Engineer: The target is a HutD family protein from Gluconobacter: MSIRHIRLPTVSASPWKNGAGTTRLLTEQPEWRLSVASITQPARFSSFAGLFRQMGLLTGNGVRLFPVSGAPPLLLDQPGSVIRFSGDLPLTGAPLNGPVDVLNLMRPDGSTGPDLTAITPENLPSDALLGFIAVDGHWDVTTKEQHYTLAPGDILLSEIPFKLTVLKAGQIAYAVT

The starting minibinder is: MDFESKEEYKEYLKKELKLAFENMFRFFAVNGISPKESEEFKKIGEQFRKAFEKREIDFEEFLKEKEKEFEEAKKQ

A model of the two together, with the target as the first chain:
């Protein structure tokens, strides 16, 4: 079994019909999927009935998500934070001060994982990851297979949990656990 | 949905942008918050203005219409 080393710019970007952004699909598994959305202007987002969503900030100054119901908006503007919400929730997204890239993990409602978690020098990964996404700084890491130097936008993914050891920490990453 | 013409696609984009704005504006209306007094709304509003201009929609007229609807709803 192998760990895929993905450089985000090499992943095909699928434009949204409404012209406000693109989606890069990183992996689609039976029980979860991971993608990156690049958002360049305010737009309605699709809802995803039956899915639980987790979103992290990759680049840019953030995004505010307005529920159709008029409920309070969600804010994703802190590097290394994660917001979590029902995929049933229809939303309008508005980037903060320019374009934004966000990480989007979805899994079925009621399932027990995986989850998106923040990784920092003060909170290094535990055992058993499905993914590691470098966001800020360079990360020197090892797996059973090899050593990697990961720049922002470098991603390690596997269908099978793998152990990752951080030799030299960057500033921010996300793990799929 | 496929579009039969560039004009049909342009109308789709205008409709989508208006709906996106209305969803955001609804937050202020439902909560009785004046859009003119919100720094958050002013920042996001500028993004919508630029997007409306690209789609050749009069943003000021549209915003005025939505503000009027907001004020009328407060009387109910």
């Amino acid at each position: 079994m192998s760990i895929r080393h993905i450089r985000l710019p090499t992943v095909s970007a699928s434009p949204w019909k409404n012209g406000a952004g693109t989606t890069r699909l990183l992996t689609e598994q039976p029980e979860w999927r991971l993608s990156v959305a690049s958002i360049t202007q305010p737009a309605r987002f699709s809802s995803f009935a039956g899915l639980f969503r987790q979103m992290g900030l990759l680049t840019g100054n953030g995004v505010r998500l307005f529920p159709v119901s008029g409920a309070p908006p969600l804010l994703l503007d802190q590097p290394g934070s994660v917001i979590r919400f029902s995929g049933d929730l229809p939303l309008t997204g508005a980037p903060l001060n320019g374009p934004v890239d966000v990480l989007n993990l979805m899994r079925p409602d009621g399932s027990t994982g995986p989850d998106l978690t923040a990784i920092t020098p003060e909170n290094l990964p535990s055992d058993a990851l499905l993914g590691f996404i470098a966001v800020d700084g360079h990360w020197d890491v090892t797996t059973k297979e090899q050593h990697y130097t990961l720049a922002p936008g470098d991603i390690l993914l596997s269908e099978i949990p793998f152990k990752l050891t951080v030799l030299k920490a960057g500033q921010i990453a996300y793990a799929v656990t | 949905m496929d579009f039969e013409s560039k004009e049909e696609y342009k109308e789709y984009l205008k409709k989508e942008l208006k709906l996106a704005f209305e969803n955001m504006f609804r937050f202020f209306a439902v909560n009785g918050i004046s859009p003119k007094e919100s720094e958050e709304f002013k920042k996001i509003g500028e993004q919508f203005r630029k997007a409306f201009e690209k789609r050749e929609i009069d943003f000021e007229e549209f915003l005025k219409e939505k503000e009027k609807e907001f004020e009328e709803a407060k009387k109910q």

All structures and outcomes here come from computational prediction, not from measurement.

The first mutant is A20V. The binder's Ala20, in helix 1, touches the target's Ala43 and makes a backbone hydrogen bond to Thr92. Would you keep it or drop it?

Analyst: Drop it; predicted binding suffers. Valine contacts the target's Pro42, Ala43, Arg44 and Thr92, but the hydrogen bond is gone. A branched side chain probably crowds this close approach.

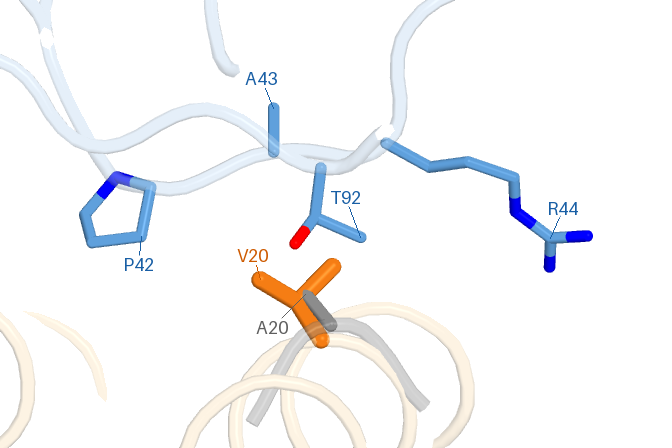
A20V is shown with the old side chain gray, the new one orange, and target residues Pro42, Ala43, Arg44 and Thr92 blue. These views use one predicted model apiece and draw its polar contacts as dashes; the text counts only contacts that most of the models share.

Engineer: The binder's Asn23, in helix 1, rests on the target's Val68 and hydrogen-bonds to Thr92. Which way does predicted affinity move with N23E?

Analyst: Downward. Glutamate forms a salt bridge with the target's Arg44, but the binder's Ala20 and Asn31 lose their hydrogen bonds to the target. Accommodating the long, charged side chain may cost more than the bridge returns.

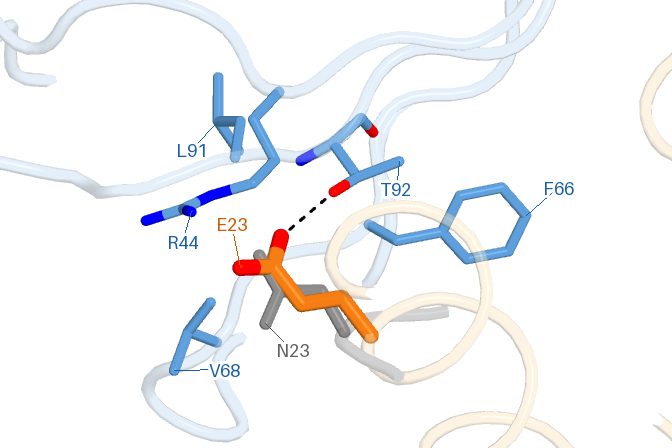
N23E is shown with target residues Arg44, Val68 and Thr92.

Engineer: The binder's Phe27, also in helix 1, lies against the target's Phe66, Ala71, Pro72 and Pro73. Does F27M make the modelled binder less effective?

Analyst: Yes, less effective. Methionine retains only Phe66 and Pro73. A flexible chain seems to cover this nonpolar patch less well than a flat ring.

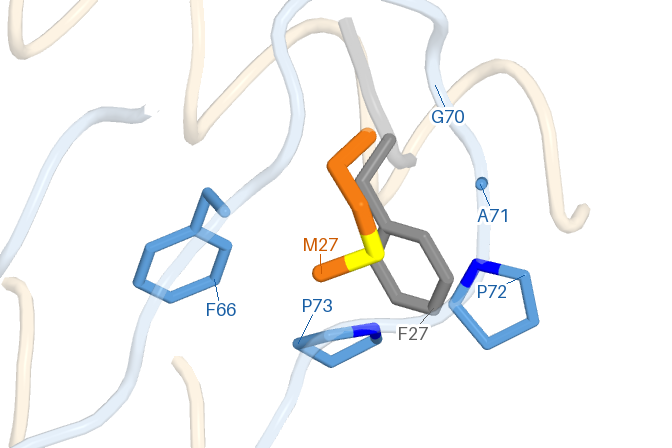
F27M is shown with target residues Phe66, Ala71, Pro72 and Pro73.

Engineer: F27G takes the same ring off that patch altogether. What is the direction of any predicted change?

Analyst: Downward: binding is expected to deteriorate. Glycine makes no lasting target contact, and may also destabilize the helix.

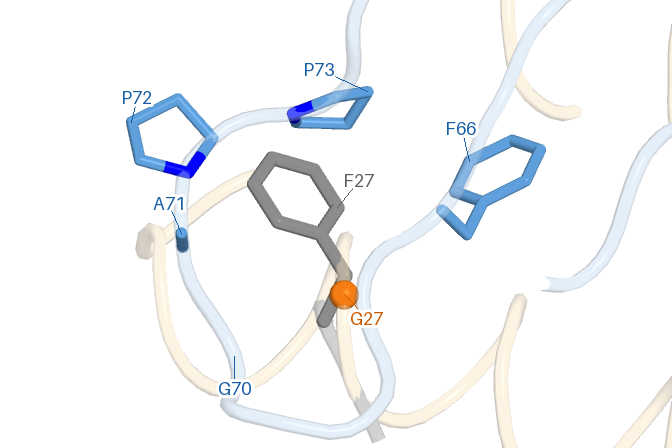
F27G is shown with target residues Phe66, Ala71, Pro72 and Pro73.

Engineer: N23Q lengthens the binder's amide beside the target's Val68 and Thr92. Which is predicted to bind more strongly, this mutant or the best design so far?

Analyst: Neither; they look equivalent, so the starting design stays. Glutamine preserves the Val68 contact and the Thr92 hydrogen bond, suggesting that extra length is tolerable in a neutral side chain.

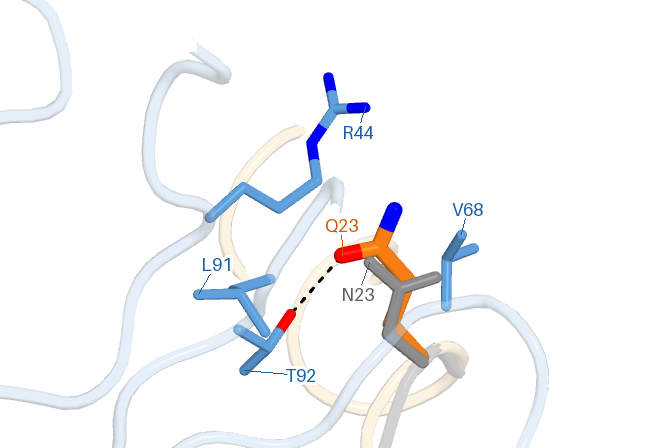
N23Q is shown with target residues Arg44, Val68 and Thr92.

Engineer: The binder's Met24, in helix 1, leans on Phe66 in a target strand. Would you keep M24F or drop it?

Analyst: Keep it; predicted binding improves, making this the best design so far. Phe24 still meets Phe66, and the binder's Phe28 joins in. An aromatic cluster plausibly covers that ring better, outweighing a few contacts lost elsewhere.

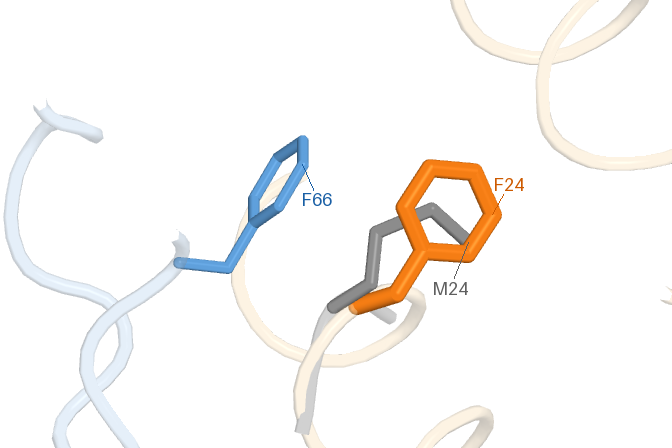
M24F is shown with target residue Phe66.

Engineer: In that design, the binder's Tyr12, in helix 1, touches Lys17 in a target loop. Where does predicted affinity go with Y12D?

Analyst: Downward. Aspartate finds no stable partner, despite the lysine's opposite charge. The tyrosine's reach and broad surface probably matter more here.

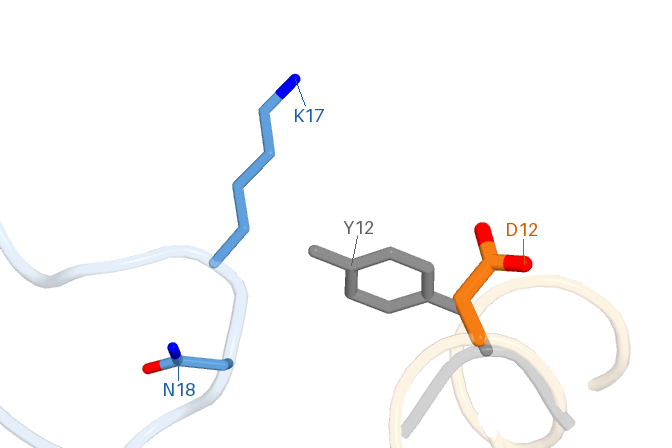
Y12D is shown with target residues Lys17 and Asn18.

Engineer: With M24F in place, the binder's Asn23 still contacts the target's Val68 and Thr92. Does N23D render the binder less effective in the prediction?

Analyst: No, more effective, and the substitution is carried forward. Aspartate keeps both partners and forms a salt bridge with the target's Arg44, while the binder's Glu16 loses its own. Since glutamate fared worse, albeit before M24F, the benefit likely depends on having the charge on a short side chain.

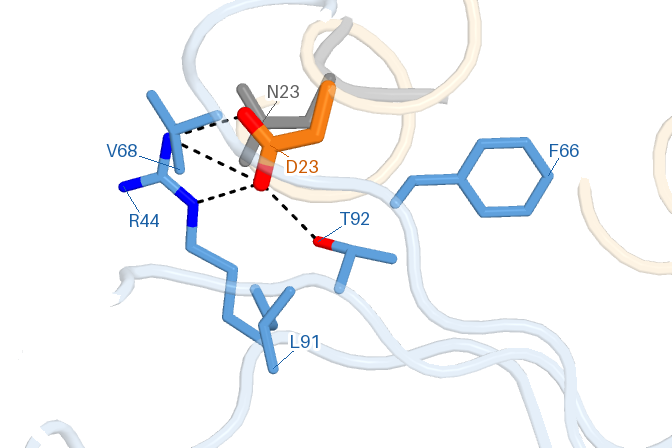
N23D is shown with target residues Arg44, Val68 and Thr92.

Engineer: The binder's Ala20 now nestles against the target's Ala43 and Thr92. For A20R, what is the direction of any change?

Analyst: Sharply downward: predicted binding deteriorates greatly. No reliable bound arrangement emerges, so new contacts cannot be described. Together with valine, this suggests there is little room here.

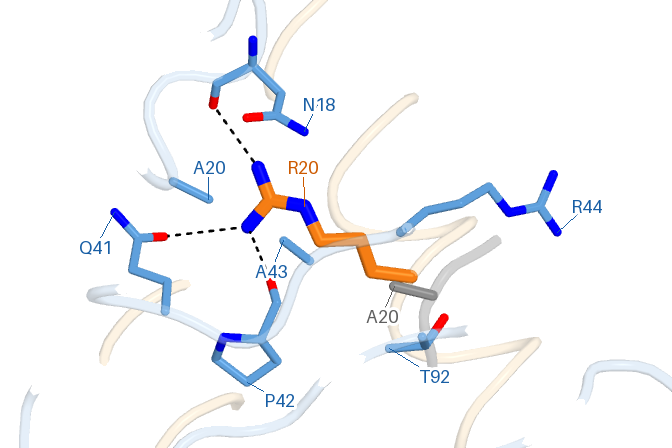
A20R is shown with target residues Pro42, Ala43, Arg44 and Thr92.

Engineer: The binder's Arg26, in helix 1, hydrogen-bonds to the backbone of the target's Val68 and touches Gly70. How does R26E rank against the best design so far?

Analyst: The best design so far is predicted to bind more strongly. Glutamate touches only the target's Ser69. It cannot donate a hydrogen bond to a backbone carbonyl as arginine can, which may explain the loss.

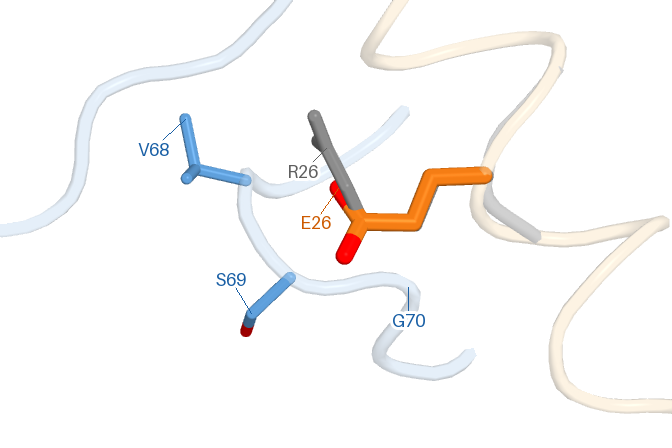
R26E is shown with target residues Val68, Ser69 and Gly70.

Engineer: D23H replaces the binder aspartate that engages the target's Arg44, Val68 and Thr92. Keep or drop?

Analyst: Drop it; computed binding suffers. Histidine contacts all three but forms no salt bridge. The binder's Glu16 pairs with Arg44 again, apparently without making up the difference.

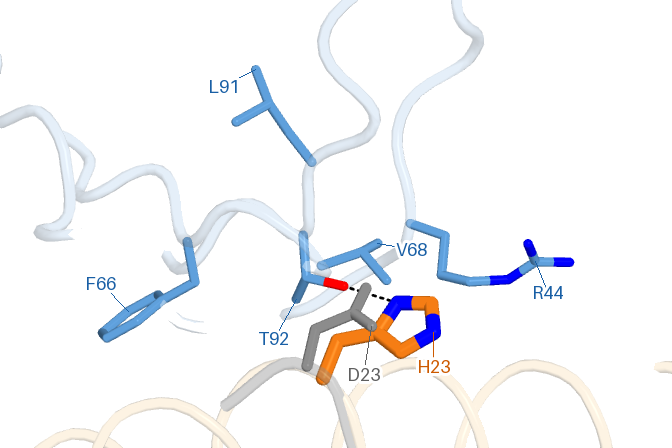
D23H is shown with target residues Arg44, Val68 and Thr92.

Engineer: In helix 2, the binder's Phe48 sits on Pro42 in a target loop. Which way does predicted affinity move with F48L?

Analyst: Far downward. Leucine still reaches Pro42, but other contacts shift: the binder's Ala20 no longer rests on the target's Thr92, nor Asp23 on Val68. Aromatic rings stack well on proline, and this one may also help seat the helices.

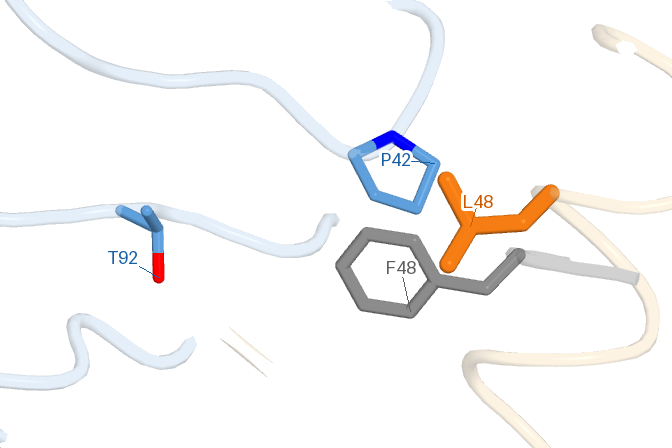
F48L is shown with target residues Pro42 and Thr92.

Engineer: The binder's Phe27 currently covers the target's Phe66, Pro72 and Pro73. Is F27I expected to make the binder less effective?

Analyst: Yes, much less effective. Isoleucine loses all three and touches only the target's Gly70. Its shorter, branched shape probably cannot span the patch.

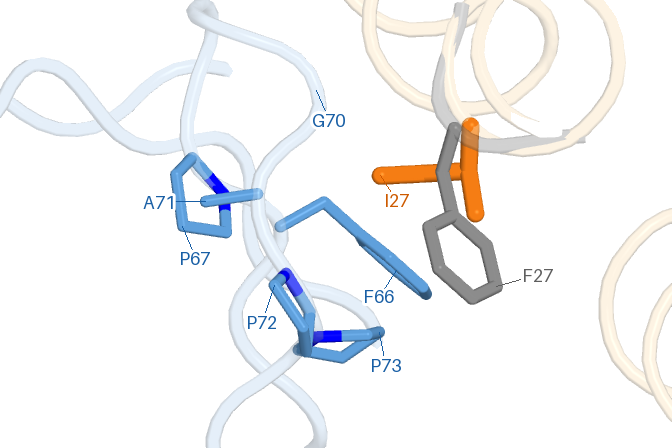
F27I is shown with target residues Phe66, Gly70, Pro72 and Pro73.

Engineer: F48W enlarges the binder ring that sits on the target's Pro42. In which direction, if any, does modelled binding change?

Analyst: Downward, by a large margin. Tryptophan touches both Pro42 and Thr92 on the target, but the binder's Asp23 loses its salt bridge to Arg44. With leucine also faring badly, the site seems to need phenylalanine's particular size and shape.

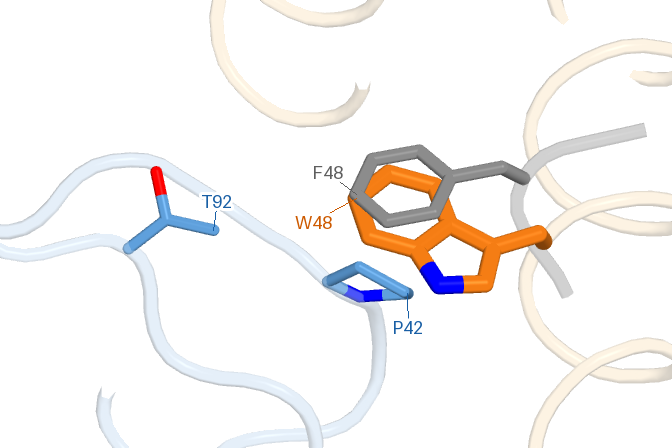
F48W is shown with target residues Pro42 and Thr92.

Engineer: The binder's Glu40, in helix 2, forms a salt bridge with the target's Arg64 and touches Leu96. Which ranks higher, E40F or the best design so far?

Analyst: The best design so far is predicted to bind far more strongly. Phenylalanine lies against the target's Arg64 and Phe66, but the bridge is lost, and the binder's Arg26 ends up near the target's Arg44, another positive charge. Both changes could contribute.

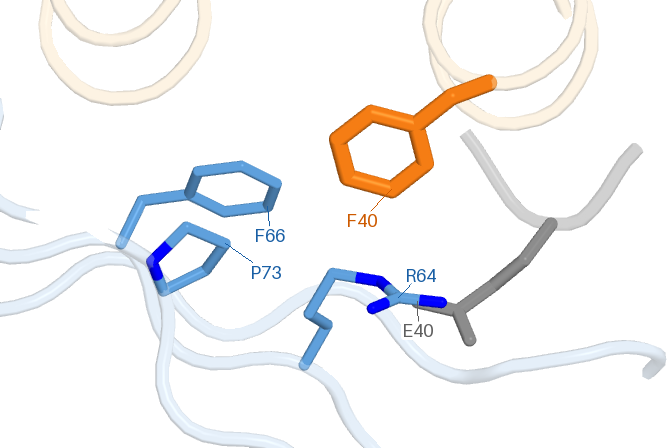
E40F is shown with target residues Arg64, Phe66 and Pro73, with the old binder laid onto the new pose.

Engineer: The binder's Ala51, in helix 2, has no consistent contact with the target. Would you keep A51L or drop it?

Analyst: Keep it; predicted binding improves. Leucine reaches the target's Gln41 and Pro42, and the binder's Ala20 regains its backbone hydrogen bond to Thr92. The longer side chain likely extends the interface without displacing anything.

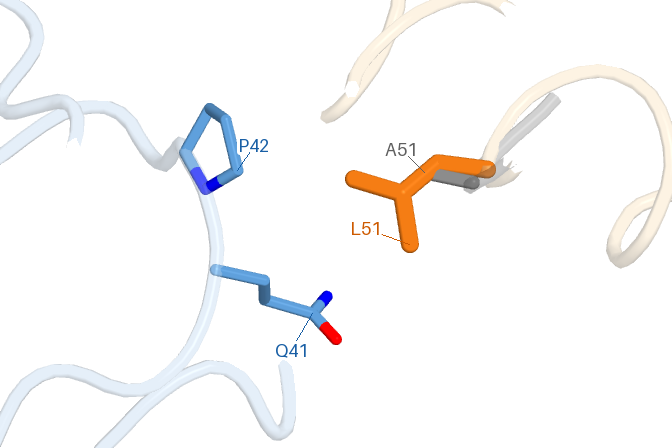
A51L is shown with target residues Gln41 and Pro42.

Engineer: Which design is best overall?

Analyst: The one carrying M24F, N23D and A51L. It is predicted to bind far better than the start, with a confidently modelled interface. Its sequence is: MDFESKEEYKEYLKKELKLAFEDFFRFFAVNGISPKESEEFKKIGEQFRKLFEKREIDFEEFLKEKEKEFEEAKKQ

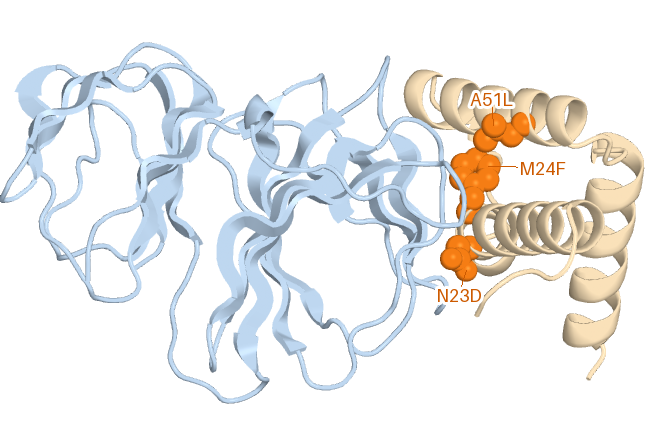
The final complex is shown with the target pale blue, the binder pale orange, and the side chains from M24F, N23D and A51L as orange spheres.

Engineer: What does this target want from a binder?

Analyst: The predictions favor nonpolar cover over two target patches. Around Phe66, they favor phenylalanine at binder positions 24 and 27, the latter also spanning the target's Pro72 and Pro73. At the target's Pro42, they favor phenylalanine at position 48 with leucine beside it at 51.

Among polar contacts, they favor a short acid at binder position 23 for the target's Arg44 and Thr92, glutamate at 40 for Arg64, and arginine at 26 for the Val68 backbone. The binder's Tyr12 is best left against the target's Lys17, and position 20 kept as small as alanine.

They argue against adding bulk at 20, giving up the rings at 12 and 27, going smaller or larger at 48, placing glutamate or histidine at 23, reversing the charge at 26, or trading the salt bridge at 40 for a ring. Touching more of the target appears to help only when the side chain also fits.